Reshaping a nanobody against a GIY-YIG domain protein

Our target is a GIY-YIG domain-containing protein from Legionellales: MPEYTLYILLCDNQNLYTGITTDLDKRYQQHCNGSAAKYTRSFKPMAILKYWVIGSDRGQAQQLEYQVKKLPRTTKEHIIQHIHSTTELMNYLHHSKKLSGKHH

Our starting binder is this nanobody: QVQLQESGGGLVQAGGSLRLSCAASGRTGSIKAVGWFRQAPGKEREFVAAIIIGLNLTNYADSVKGRFTISRDNAKNTVYLQMNSLKPEDTAVYYCAALRIVAPPGRFGYWGQGTQVTVSS

Structure prediction before any mutation:
Amino acid sequence: MPEYTLYILLCDNQNLYTGITTDLDKRYQQHCNGSAAKYTRSFKPMAILKYWVIGSDRGQAQQLEYQVKKLPRTTKEHIIQHIHSTTELMNYLHHSKKLSGKHH
Amino acid sequence: QVQLQESGGGLVQAGGSLRLSCAASGRTGSIKAVGWFRQAPGKEREFVAAIIIGLNLTNYADSVKGRFTISRDNAKNTVYLQMNSLKPEDTAVYYCAALRIVAPPGRFGYWGQGTQVTVSS
Repeated sequence: MPEYTLYILLCDNQNLYTGITTDLDKRYQQHCNGSAAKYTRSFKPMAILKYWVIGSDRGQAQQLEYQVKKLPRTTKEHIIQHIHSTTELMNYLHHSKKLSGKHH
Repeated sequence: QVQLQESGGGLVQAGGSLRLSCAASGRTGSIKAVGWFRQAPGKEREFVAAIIIGLNLTNYADSVKGRFTISRDNAKNTVYLQMNSLKPEDTAVYYCAALRIVAPPGRFGYWGQGTQVTVSS
């Protein structure tokens, strides 16, 4: 069964790129040769800052990708540095969504 | 603290080769990537190549693909840049830099002093 990995790249314009893949090594090389995404064709990746193995559920991986893409830079930096497991990531994102959606 | 020392620069004729070394010392266990950058007189510093520690995945600027190879010796905490088919436009000060996951994460925060590479025509 293919397993999805959520990853964050550092690009040569100092910006972060978020993606998912079932083969991180192959996908990273595709980013490096300009065949993966329009963004990384223009701004070369320099490093993989972080990755989390999500599992075989594509819908869950896509939803996590969407949630992480939307995070402010400072929050992305926080999860790169402090969120080590996929369970921690899911709990962190779930907690944040509850706070923003329920408090007035 | 991480300290980086470059070596291997010098004067070489066009078409020649040089091998740069970047020796890391100090708290090297938290290094996530090592990159090479270069700066020619009057130009901005530019990315040359990087290697991701542990995964050994590499990337190169388009201008050096096929001519330069970045590699790592795990036992020596040393990263190399093999530069073949050198051209006058490769003339620059070459810097190695280390990326660690510390605050603020996501940038190369530790830099060597640089080594001069001069390619004569």

Residues are numbered sequentially along each chain, with no antibody numbering scheme. Every structure and outcome here comes from computation, and none from an assay.

The site combines strand residues, including the target's Leu10 and Met46 through Leu49, with two helical stretches, one bearing Asp25, Tyr28 and Cys32, the other Arg73, Glu77, Ile80 and Gln81. The binder's CDR2 loop meets the first stretch, its CDR3 loop reaches the second, and its framework residues Phe37 and Phe47 rest on the target's Met46. Swaps are always in the binder, and we compare each variant with the current lead, initially the starting sequence.

We begin with Gly54 to Arg, in CDR2. Computationally, this variant binds better than the start. Neither residue holds a steady contact with the target. Elsewhere, the binder's Ala50 settles against the target's Met46, while its Thr58 loses a backbone hydrogen bond to Gln29. These shifts don't clearly explain the gain, but Arg54 is carried forward.

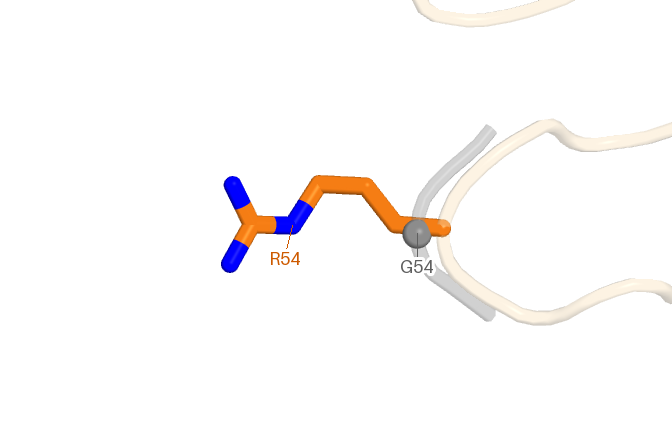
Gly54 to Arg, with no target residue near enough to draw; in the close-ups, old side chains are gray, new ones orange and target residues blue. Dashes in these pictures mark polar contacts in a single prediction; the text follows the consensus of the predictions, so the two can differ.

For Arg107 to Tyr, in CDR3, the predicted effect on binding is strongly unfavorable. The arginine only grazes the target's Leu10, yet with tyrosine the binder can't be placed reliably. So faint a contact doesn't account for the loss.

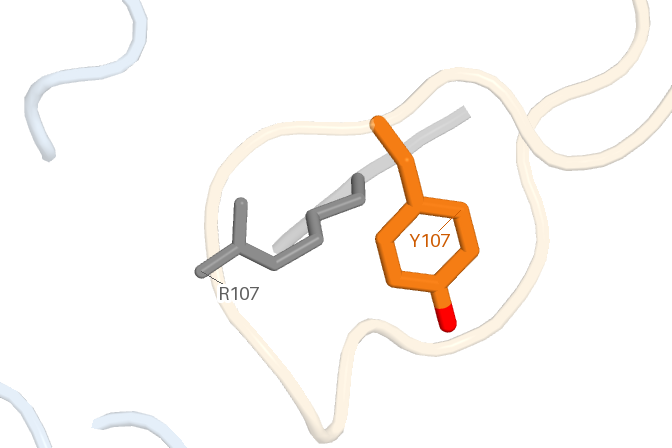
Arg107 to Tyr, with no target residue close enough to appear.

Now we take Lys32 to Arg, Ala50 to Ser and Ile101 to Val together. Interaction with the target is predicted to be heavily disfavored, and no dependable pose emerges. In the lead, Lys32 has no steady partner, Ala50 lies against the target's Met46, and Ile101 against Ile80 and Gln81. A polar serine might suit methionine poorly, but we can't single out any swap.

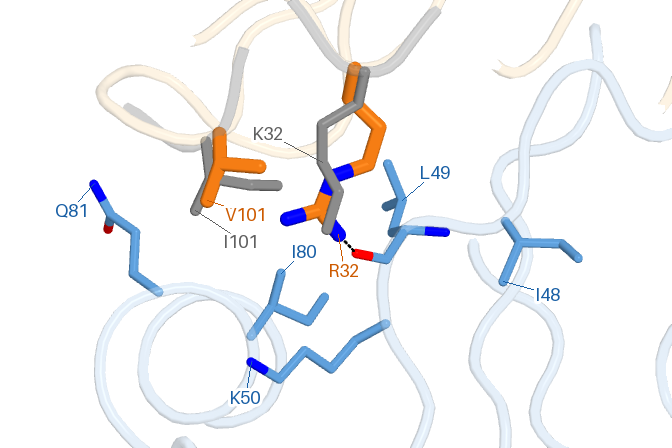
Ile101 to Val and Lys32 to Arg, with target residues Ile48, Leu49, Lys50, Ile80 and Gln81.

Thr58 to Ala, Pro104 to Glu and Gly106 to Arg add up to a large predicted loss, leaving the pose uncertain. All three original residues touch the target lightly: Thr58 at Tyr28 and Cys32, Pro104 at Glu77, and Gly106 at Leu10, Gln14, Leu49 and Arg73. Each new charge could meet a like charge, Glu77 or Arg73, though that is only an inference.

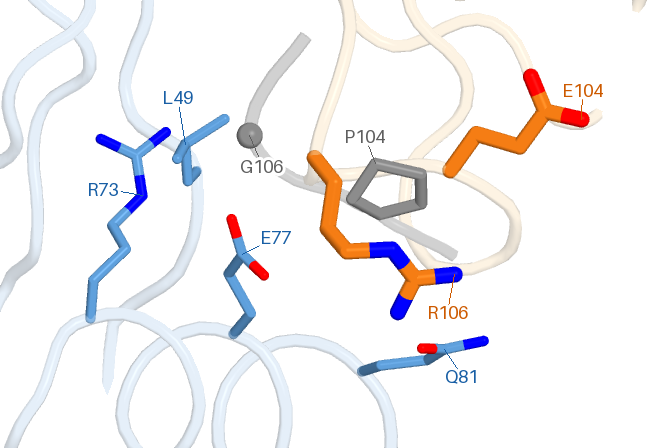
Gly106 to Arg and Pro104 to Glu, laid onto the lead's pose, with target residues Leu49, Arg73, Glu77 and Gln81.

Applied alone, Lys32 to Ile is predicted to be very detrimental to binding. This CDR1 lysine has no lasting contact with the target, yet without it the binder finds no convincing position. The contacts offer no explanation.

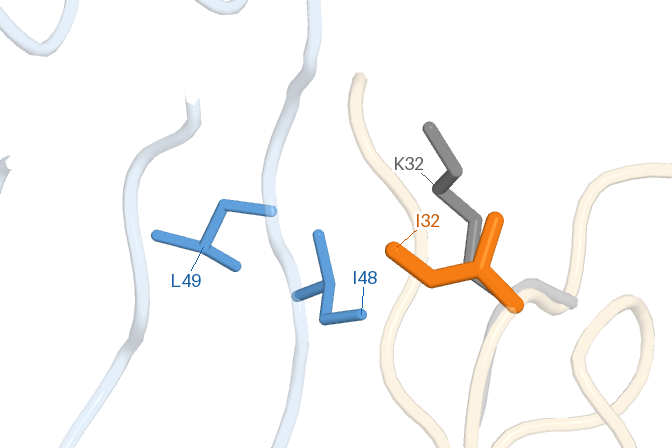
Lys32 to Ile, laid onto the lead's pose, with target residues Ile48 and Leu49.

It would seem that Pro105 to Phe leaves predicted affinity lower. This CDR3 proline sits against the target's Glu77 and Ile80, and the phenylalanine variant has no trustworthy pose. Proline restricts the backbone, so the swap may loosen the loop as well as adding bulk.

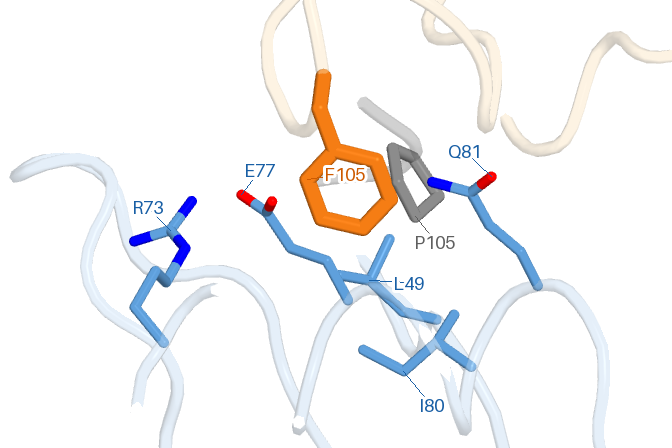
Pro105 to Phe, with target residues Leu49, Arg73, Glu77, Ile80 and Gln81.

With Gly106 to Leu, the modelled binder compares favorably with the current lead. Where glycine only skimmed the surface, leucine presses against the target's Glu77, Ile80 and Gln81, and backbone hydrogen bonds form with Arg73 and Glu77. A hydrophobic side chain plausibly fills spare room here, since even polar residues like glutamate offer carbon stretches to lean on.

The neighbors adjust too. The binder's Leu99 reaches the target's Leu10, Val102 gains a backbone hydrogen bond to Gln81, and Pro104 moves against Gln81, while Ile101 gives up its packing on Gln81 and Pro105 on Glu77. Leu106 joins Arg54 in the lead.

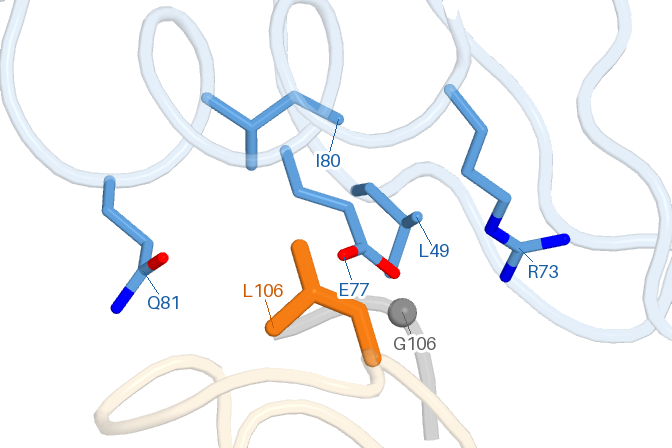
Gly106 to Leu, with target residues Leu49, Arg73, Glu77, Ile80 and Gln81.

For Pro105 to Arg, the computed effect is sharply unfavorable. Proline now only brushes the target's Glu77. Arginine could in principle pair with that acid, but no credible pose results. As with phenylalanine, the missing backbone restraint may be the trouble.

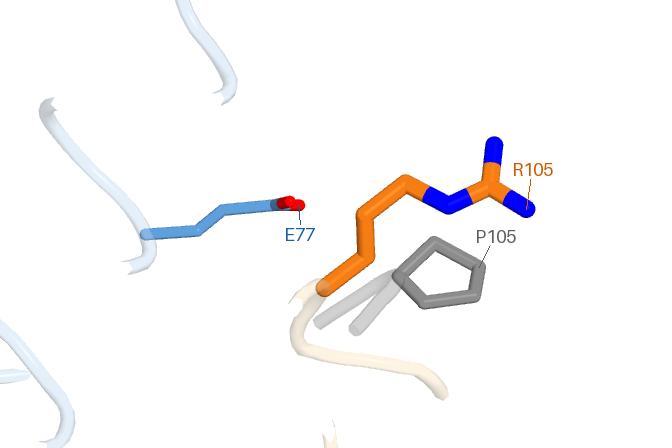
Pro105 to Arg, laid onto the lead's pose, with target residue Glu77.

Under Ile53 to Trp, Arg100 to Ala and Pro105 to Gly, interaction is predicted to be strongly disfavored, and the binder's placement becomes unreliable. Neither Ile53 nor Arg100 has a steady target partner, and Pro105 just reaches Glu77. Flexible glycine fits our suspicion about the loop, but either of the other swaps could contribute.

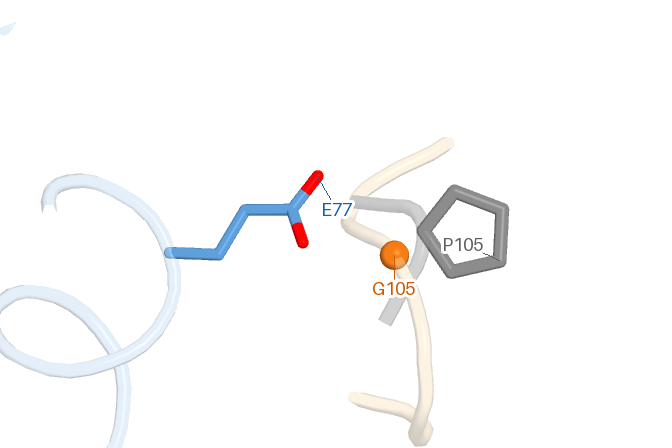
Pro105 to Gly, with target residue Glu77.

Leu55 to Arg, Ile101 to Val and Ala103 to Gly together make a predicted gain. Leu55 was in only faint contact with the target's Ile48 and Tyr51, whereas arginine forms a salt bridge with Asp25 and a hydrogen bond with Tyr51, a natural use for a long, positive side chain. The binder's Leu57 also picks up Gln29.

In CDR3, contacts with the target's Gln81 are reshuffled. Val101 packs against it where isoleucine made a backbone hydrogen bond. Gly103 makes such a bond where alanine hardly touched, and Val102 and Pro104 lose their hold. We can't divide the credit, and all three swaps enter the lead. Val101 also appeared in an earlier losing trio, so its company evidently matters.

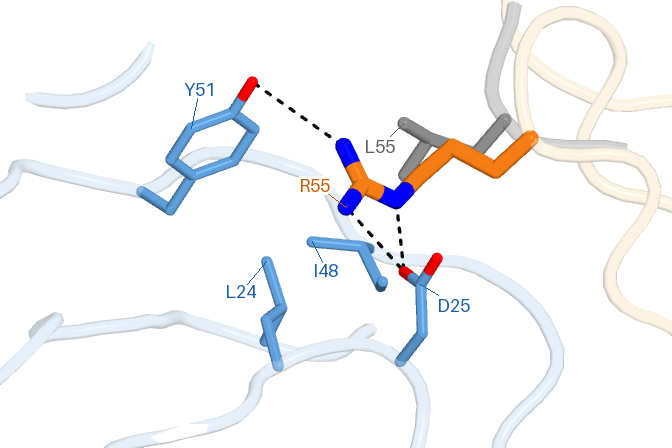
Leu55 to Arg, with target residues Leu24, Asp25, Ile48 and Tyr51.

Val101 to Thr is predicted to be roughly neutral for binding. Threonine has valine's shape with a hydroxyl replacing a methyl, and the contact with the target's Gln81 fades to a light touch. That packing seems to contribute little. The lead keeps valine.

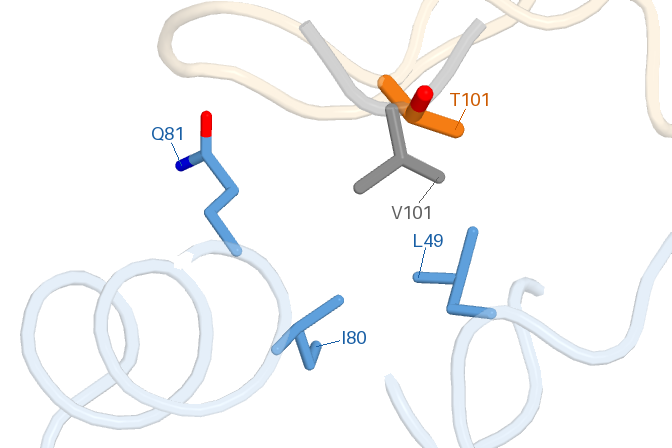
Val101 to Thr, with target residues Leu49, Ile80 and Gln81.

Ile52 to Arg appears to leave computed affinity much lower. This CDR2 isoleucine nestles against the target's Tyr28, Ala47 and Ile48, and with arginine no reliable pose remains. A long, charged side chain is probably a poor match for such a nonpolar patch.

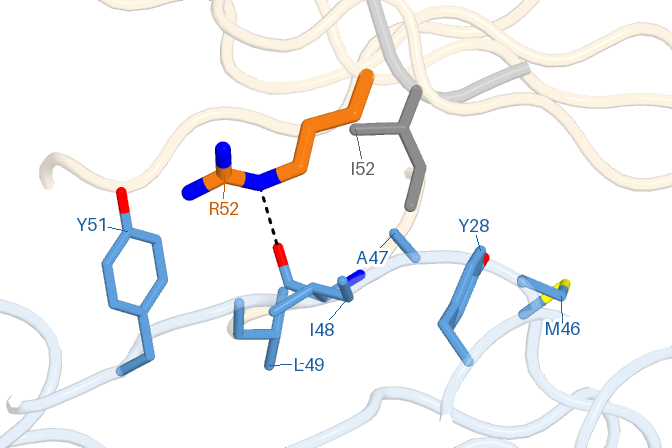
Ile52 to Arg, with target residues Tyr28, Met46, Ala47, Ile48, Leu49 and Tyr51.

Computationally, the binder carrying Asn59 to His, in CDR2, binds far worse than the current lead. Histidine keeps both of asparagine's contacts, resting on the target's Cys32 and hydrogen bonding to the backbone of Pro45. But the binder's Phe47 loses Asp12 and Lys44, and its Ala50 loses Met46. The larger ring may nudge that neighboring surface away from the target.

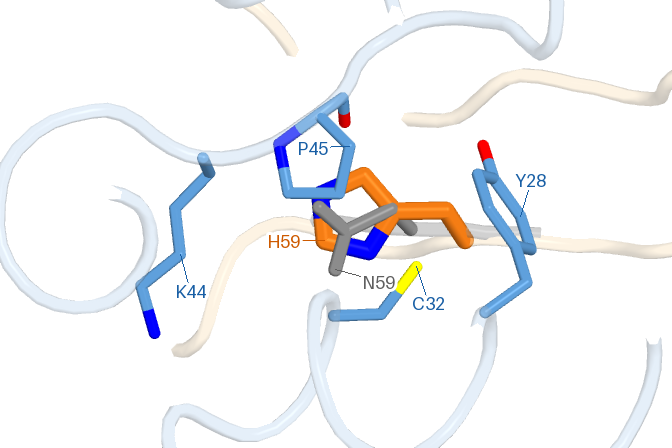
Asn59 to His, with target residues Tyr28, Cys32, Lys44 and Pro45.

For Ala33 to Gly, Pro104 to Ser and Leu106 to Glu, the predicted effect is severely unfavorable, with no settled pose. Ala33 only grazes the target's Met46 and Ala47, and Pro104 its Glu77 and Gln81. Leu106, though, is wedged among Leu49, Glu77, Ile80 and Gln81. An acid beside Glu77 is a reasonable suspect, although this variant doesn't isolate it.

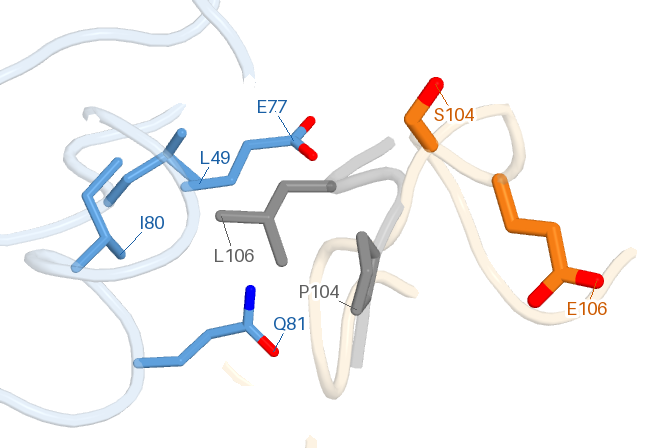
Leu106 to Glu and Pro104 to Ser, laid onto the lead's pose, with target residues Leu49, Glu77, Ile80 and Gln81.

Under Leu57 to Val, modelled interaction is greatly disfavored, and the pose is in doubt. This CDR2 leucine lies across the target's Asp25, Tyr28 and Gln29. Valine is also hydrophobic, but it is shorter and branches next to the backbone, so it may fall short of that helix.

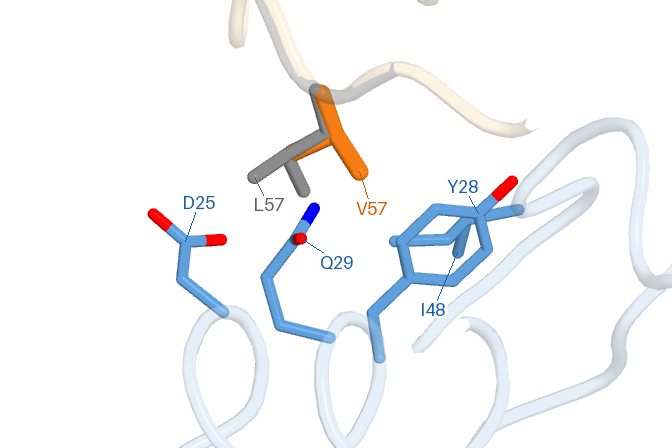
Leu57 to Val, laid onto the lead's pose, with target residues Asp25, Tyr28, Gln29 and Ile48.

Combining Asn59 to Gly, Val101 to Tyr and Pro105 to Arg brings a large predicted loss, and no believable complex. Glycine removes the side chain that met the target's Cys32 and Pro45, tyrosine adds bulk by Gln81, and arginine replaces the proline near Glu77. That last swap was very costly alone, so we learn little about the others.

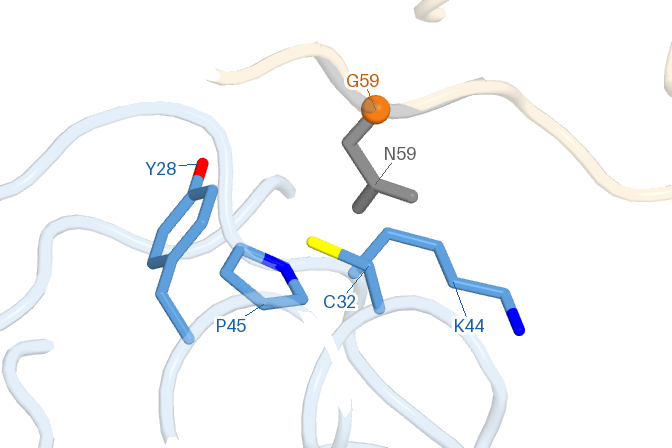
Asn59 to Gly, laid onto the lead's pose, with target residues Tyr28, Cys32, Lys44 and Pro45.

On its own, Asn59 to Met is predicted to be highly detrimental, and the binder's position is left unresolved. Methionine might touch the target's Cys32, but its side chain can't donate a hydrogen bond to Pro45. Since histidine kept that bond and still fared badly, the spot probably needs both compact size and polarity.

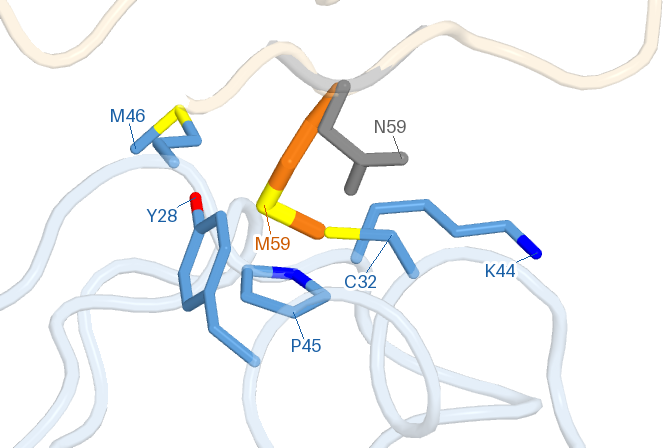
Asn59 to Met, laid onto the lead's pose, with target residues Tyr28, Cys32, Lys44, Pro45 and Met46.

It would seem that Leu106 to Ile leaves predicted affinity higher. Both residues fit against the target's Leu49, Glu77, Ile80 and Gln81, with backbone hydrogen bonds to Arg73 and Glu77. The unchanged contacts don't explain the gain, though isoleucine's branching may fit more snugly or steady the loop. Ile106 goes into the lead.

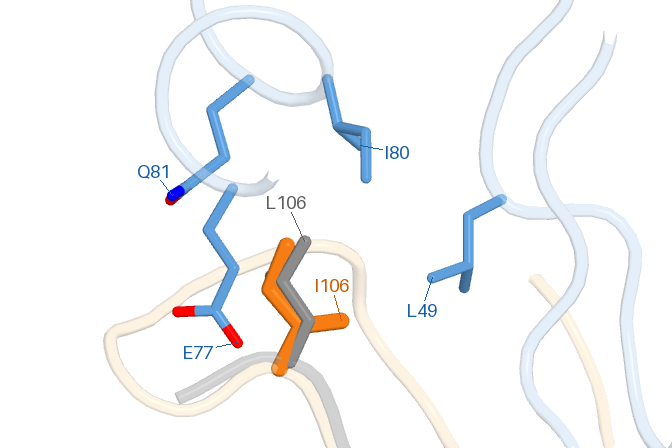
Leu106 to Ile, with target residues Leu49, Glu77, Ile80 and Gln81.

That gives us the best design overall, carrying Arg54, Arg55, Val101, Gly103 and Ile106. It is predicted to bind far better than the start, with a confidently modelled interface: QVQLQESGGGLVQAGGSLRLSCAASGRTGSIKAVGWFRQAPGKEREFVAAIIIRRNLTNYADSVKGRFTISRDNAKNTVYLQMNSLKPEDTAVYYCAALRVVGPPIRFGYWGQGTQVTVSS

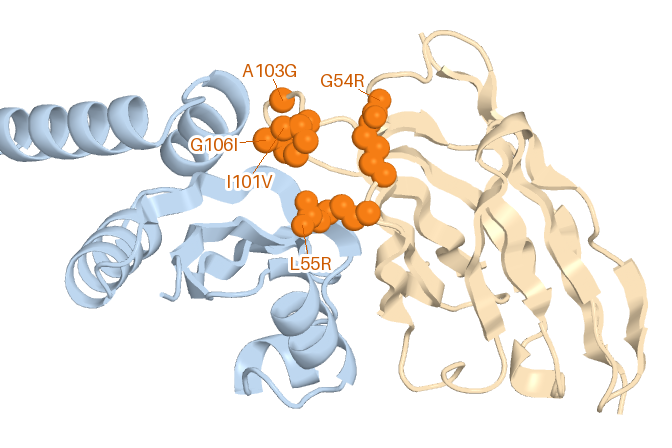
The whole final complex, with the target pale blue, the binder pale orange and side chains that differ from the start as orange spheres.

So what does this target want? The predictions favor a branched hydrophobic residue at binder position 106, preferably isoleucine, tucked between the target's Leu49 and the Glu77 helix. They favor keeping Ile52 on the nonpolar patch at Tyr28, full-length Leu57 along the Asp25 helix, and compact, polar Asn59 at the Pro45 backbone. Arg55 complements the target's Asp25, and Gly103 bonds to Gln81, though both arrived as part of a group. Position 101 accepts valine or threonine.

Around these, the modelled interface rests on the binder's Phe37, Phe47, Ala50 and Phe108 surrounding the target's Met46, its Leu99 against Leu10 and Leu49, and a salt bridge from its Asp62 to Lys44. Of those binder residues, only Ala50 was varied, and never alone.

The predictions argue against arginine at 52, a shorter side chain at 57, bulk at 59 and, less certainly, charge at 106. They also favor retaining Lys32, Arg54, Pro105 and Arg107, which touch the target little or not at all, so a residue with few contacts isn't necessarily free to change.